A patch of helical protein surface that mixes greasy side chains with charged ones sets a binder an awkward chemical problem. Covering leucines releases water and is usually rewarding, but covering a neighboring carboxylate costs energy unless something takes over its hydrogen bonds. The site considered here, on a HAD family phosphatase from bacterial candidate phyla, is just such a mixture, and the binder is a nanobody of 126 residues. Nothing here has been measured: the structures and outcomes all come from a predictive model.

The target sequence: MIRKAIIFDMDGVIINSEPLYELADIDFLSRRGITYNRESIANILLGKSLWDTTQILKDIHSIAESTQQLMEERLNLIEELYQSSLTYITGFLEIHQYLVEREIKTCIATASHNHLLDVANKKLGLANIFGQDIFKISDVGDKSKPDPAIFLYAADKLKTPPEECCVIEDSPNGIMAAKNAGMYCIGITTSRTSEDLNLADFVVSSHNEIIQLFKQSESETV

The starting nanobody: DVQLVESGGGLVQAGGSLRVSCAASGRTSDLLAMGWFRQAPGKEREFVAAIVLLGDITYYADSVKGRFTISRDSAKNTVYLQMNSLKPEDTAVYYCAASKRFSLRGINRPENYDYWGQGTQVTVSS

Residues are numbered sequentially along each chain, not by an antibody scheme. The site spans two helical stretches of the target, one running from Pro19 to Arg31 and the other from Leu77 to Ser85. In the starting model, the nanobody's CDR1 touches the target's Ile26 through Leu32. CDR2 lays Val52, Leu54 and Ile57 over the target's Pro19, Leu20, Glu22 and Leu23. CDR3 reaches both stretches, with Phe102 against the target's Leu23 and Asp27, Leu104 against Glu80 and Leu81, and Arg105 in a salt bridge with Glu80.

Each variant is built on the best design so far, called the reference, and is compared with it. Replacements are always in the nanobody.

Taken on its own, Val52Leu in CDR2 appears to disfavor binding in the model. Valine rests against the target's Leu23, and leucine does the same without finding another partner. The contacts therefore do not explain the loss, although the shorter valine may simply fit the space better. Val52 stays.

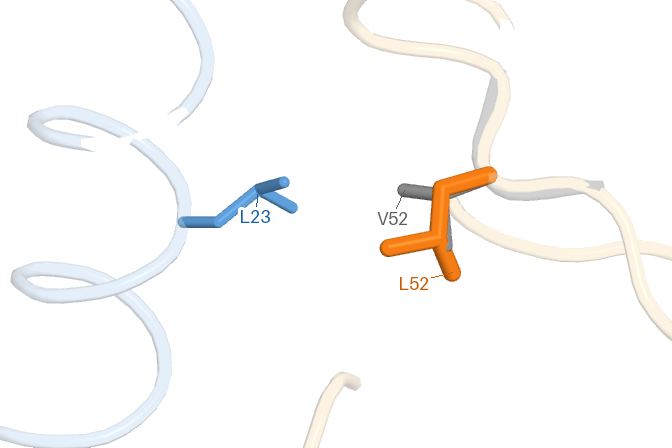
Val52Leu beside the target's Leu23, with the old side chain in gray, the new one in orange and target residues in blue. Throughout, dashed lines are the polar contacts of just the one model drawn; only those that persist from model to model count as bonds in the text.

With Asn112Glu in CDR3, the nanobody is predicted to bind about as tightly as the reference. Neither side chain makes lasting contact with the target, so the new negative charge has no partner there. Elsewhere, the nanobody's Arg105 comes near the target's Arg31, a meeting of like charges that brings no clear net penalty. The replacement is not kept.

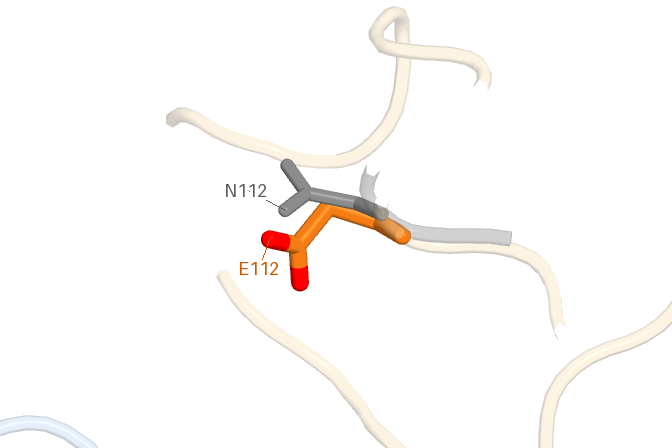
Asn112Glu, with no target residue near enough to be drawn.

Arg105Leu, also in CDR3, is computed to be unfavorable to binding. Arginine pairs its positive charge with the target's Glu80, while leucine has no steady contact at all. The likely reading is that a short, uncharged side chain gives up the salt bridge and finds no greasy surface to make up for it. Arg105 remains.

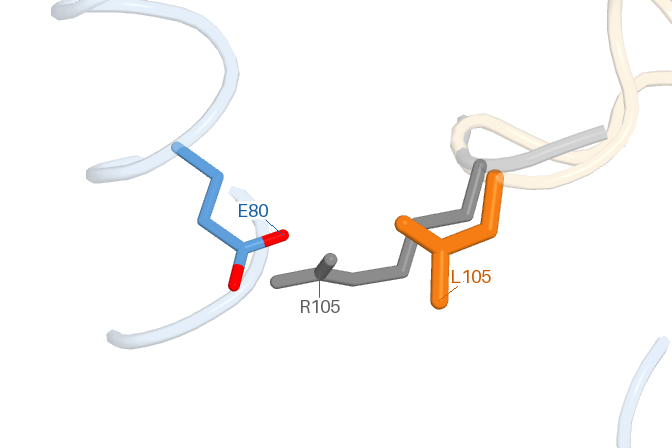
Arg105Leu and the target's Glu80.

Next door, the predicted consequence of Leu104Phe is a loss of affinity. The backbone hydrogen bond from this position to the target's Asp27 survives, as do the contacts with Glu80 and Leu81, and the ring even reaches Ser84. Touching more of the target is evidently no guarantee of a better fit. Perhaps the rigid ring sits less comfortably than leucine, which the reference retains.

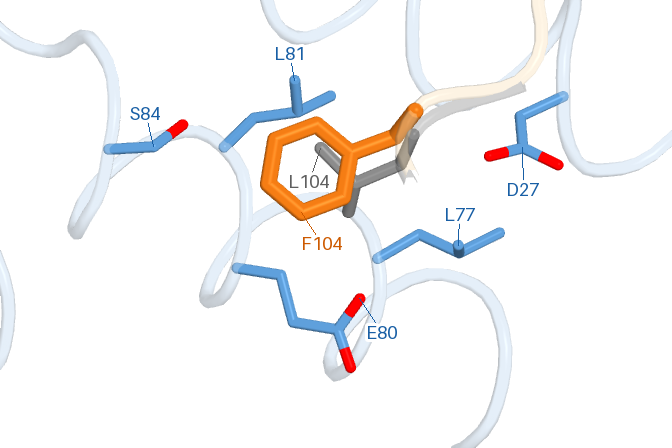
Leu104Phe among the target's Asp27, Leu77, Glu80, Leu81 and Ser84.

Following Leu54Arg in CDR2, modelled binding is reduced. Leucine covers the target's Pro19, Glu22 and Leu23. Arginine keeps the latter two and forms a salt bridge with Glu22, but it lets go of Pro19 and brings its charge close to the target's Arg38. An exposed salt bridge competes with water, and this one seems not to repay the lost packing and the nearby repulsion. Leu54 stays.

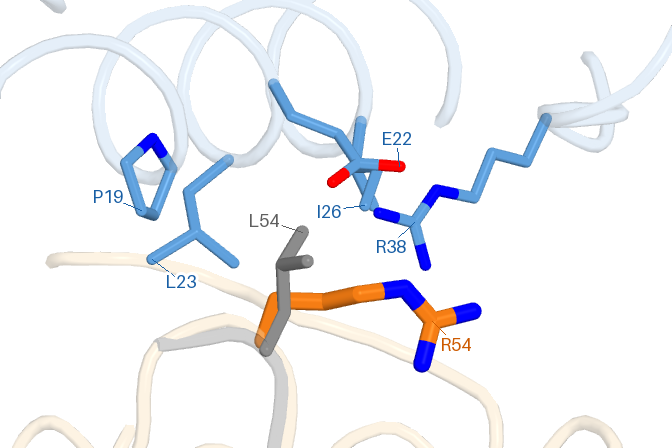
Leu54Arg with the target's Pro19, Glu22, Leu23, Ile26 and Arg38.

By itself, Asn112Leu appears to favor binding in the prediction. Like asparagine, leucine has no persistent contact with the target, so the interface offers no explanation. An indirect effect on the shape of CDR3 is possible, but that is a guess. This variant becomes the reference.

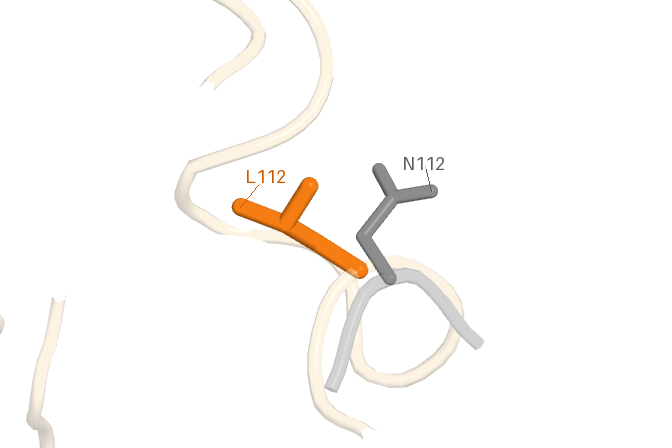
Asn112Leu, with no target residue close enough to show.

After Leu54Asn, the nanobody is expected to bind far less tightly. Asparagine is close to leucine in size but ends in a polar amide. It forms a hydrogen bond to the target's Glu22 and gives up the packing against Pro19, Glu22 and Leu23. As with arginine, a polar link to the glutamate looks like a poor trade for nonpolar coverage, and the reference is unchanged.

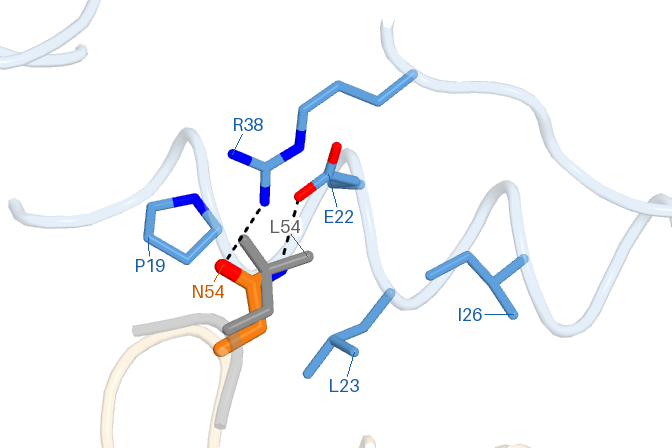
Leu54Asn near the target's Pro19, Glu22, Leu23, Ile26 and Arg38.

Placed together in the reference, Leu53Phe and Leu54Ile seem favorable to predicted binding. Position 53 makes no steady contact with the target before or after, and Ile54 covers the same Pro19, Glu22 and Leu23 that leucine did. Isoleucine branches closer to the backbone and might fit more snugly, or phenylalanine might support the loop, but this variant cannot divide the credit. Both replacements are carried forward.

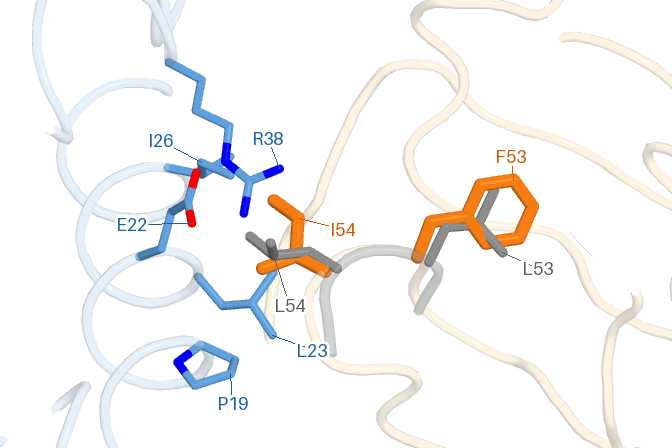
Leu53Phe and Leu54Ile, with the target's Pro19, Glu22, Leu23, Ile26 and Arg38.

For Ile54Asn, the computed result is a large loss of affinity. Asparagine again hydrogen bonds to the target's Glu22, and this time it holds on to Leu23, but Pro19 is left behind. Seeing the same outcome in a different version of the loop strengthens the inference that this position needs a hydrocarbon side chain. Ile54 stays.

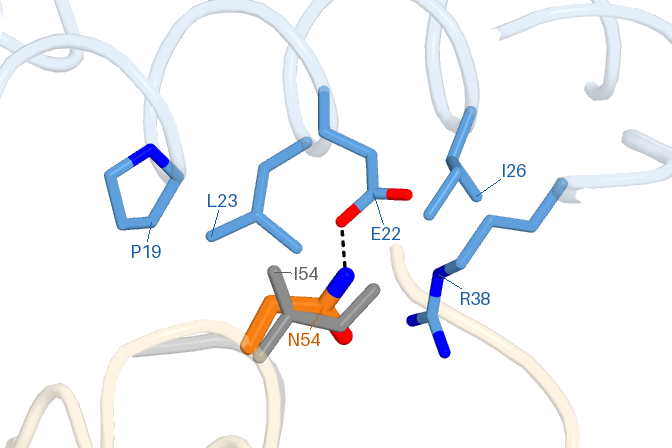
Ile54Asn facing the target's Pro19, Glu22, Leu23, Ile26 and Arg38.

Following Ile54Leu in CDR2 together with Phe102Asn in CDR3, predicted binding is greatly reduced. The model can no longer place the nanobody on the target with any confidence, so there are no new contacts to interpret. Earlier designs docked with leucine at 54, which casts suspicion on the removal of the Phe102 ring from the target's Leu23 and Asp27. That replacement is not tested alone here, however, and neither is kept.

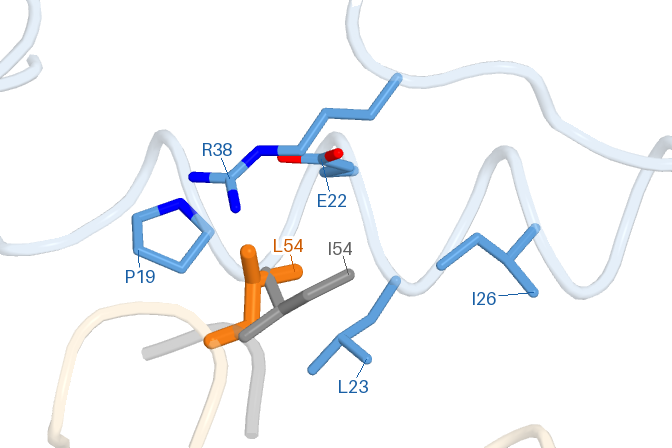
The Ile54Leu replacement of this variant, with the target's Pro19, Glu22, Leu23, Ile26 and Arg38.

On its own, Tyr59Phe in CDR2 appears to favor binding in the model. Tyrosine only grazes the target's Leu81, Ser84 and Ser85, whereas phenylalanine settles against Leu81. Removing the hydroxyl plausibly lets the ring approach the leucine without burying a polar group. Other contacts shift too: the nanobody's Phe102 takes over from Leu32 at the target's Ile26, and its Arg105 moves near the target's Arg31. This variant is the new reference.

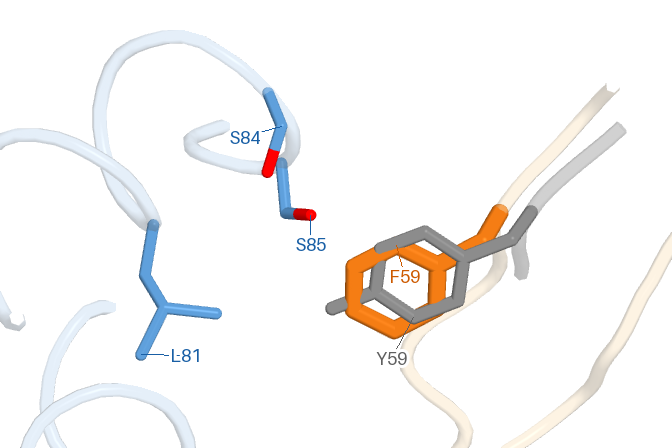
Tyr59Phe beside the target's Leu81, Ser84 and Ser85.

With Ile54Leu and Phe59Tyr together, the nanobody is predicted to bind less tightly. Leu54 keeps the target's Glu22 and Leu23 but misses Pro19, and Tyr59 merely brushes Leu81 and Ser85. The nanobody's Ile57 trades Leu23 for Ser85, Leu32 replaces Phe102 at Ile26, and Arg105 draws away from Arg31. Much of this reverses the shift seen with Tyr59Phe, so the tyrosine probably contributes, though the share of Leu54 is unknown. The reference stands.

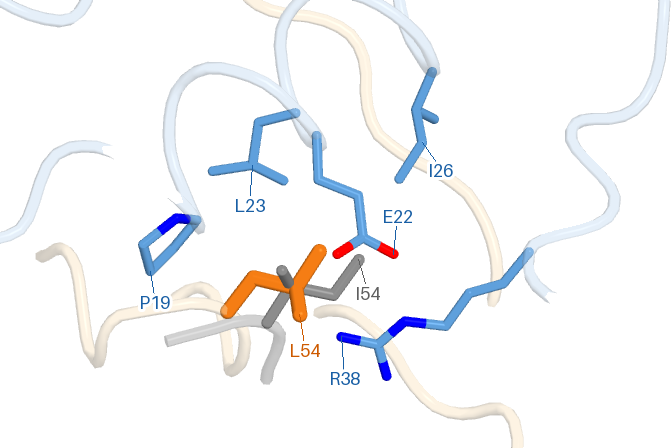
The Ile54Leu replacement of this pair, with the target's Pro19, Glu22, Leu23, Ile26 and Arg38.

Leu104Asn in CDR3 is computed to be unfavorable to binding. The backbone hydrogen bond to the target's Asp27 persists, and so does contact with Leu81, but packing against Glu80 disappears and the nanobody's Phe102 loses Ile26. With both a polar amide and a larger ring faring worse, this spot seems to suit a medium-sized aliphatic side chain. Leu104 is retained.

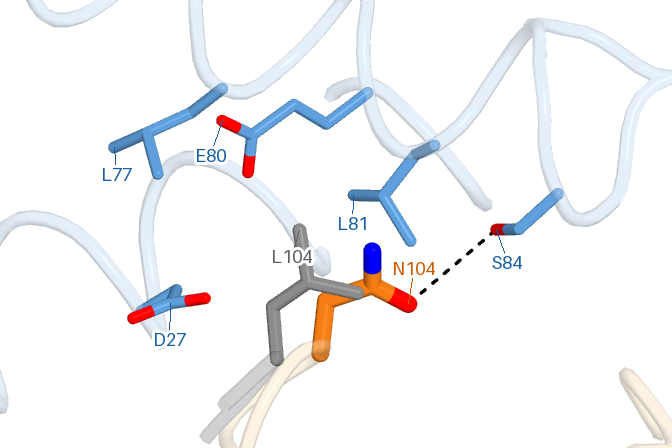
Leu104Asn among the target's Asp27, Leu77, Glu80, Leu81 and Ser84.

Leu112Asn, which restores the starting residue, makes no clear difference to predicted affinity. Neither side chain engages the target steadily, although the nanobody's Phe102 loses its contact with the target's Ile26. The earlier benefit of leucine may depend on the surrounding sequence, and it should not be taken as a rule. The reference keeps Leu112.

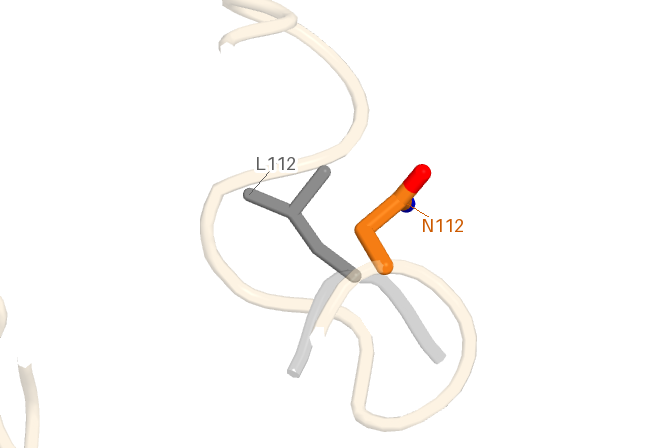
Leu112Asn, with no target residue within drawing range.

The best design overall carries Leu53Phe, Leu54Ile, Tyr59Phe and Asn112Leu. It is predicted to bind far better than the starting nanobody, and its interface is modelled with confidence.

Its sequence: DVQLVESGGGLVQAGGSLRVSCAASGRTSDLLAMGWFRQAPGKEREFVAAIVFIGDITFYADSVKGRFTISRDSAKNTVYLQMNSLKPEDTAVYYCAASKRFSLRGINRPELYDYWGQGTQVTVSS

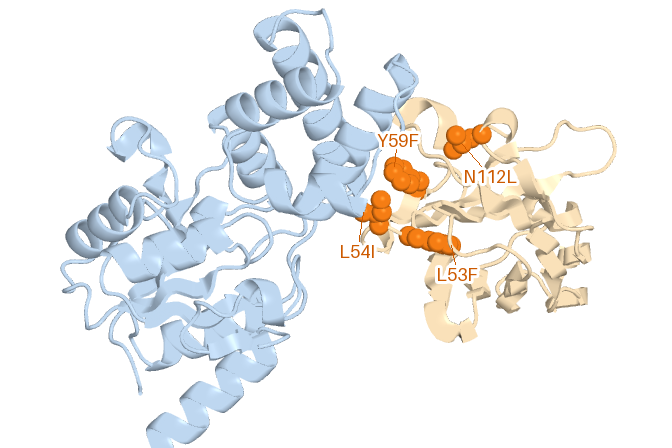
The whole final complex, with the target in pale blue, the nanobody in pale orange and the side chains that differ from the start as orange spheres.

For this target, the predictions favor well-fitted nonpolar coverage of two patches. Around the target's Pro19, Leu20 and Leu23, the nanobody does best with a compact valine at 52 and an aliphatic side chain at 54, supported by Ile57 and by the ring of Phe102, which also reaches Ile26. At the target's Leu81, the preference is for phenylalanine over tyrosine at 59 and for leucine at 104, whose backbone hydrogen bonds to Asp27.

Arginine is favored over leucine at 105, although the best model no longer shows its salt bridge to the target's Glu80 and places it near Arg31. Phe53 and Leu112 lack steady target contacts, and their roles remain uncertain. The predictions argue against extra bulk at 52 or 104, against asparagine at 104 and probably 102, and especially against giving up nonpolar packing at 54 for a polar bond to the target's Glu22.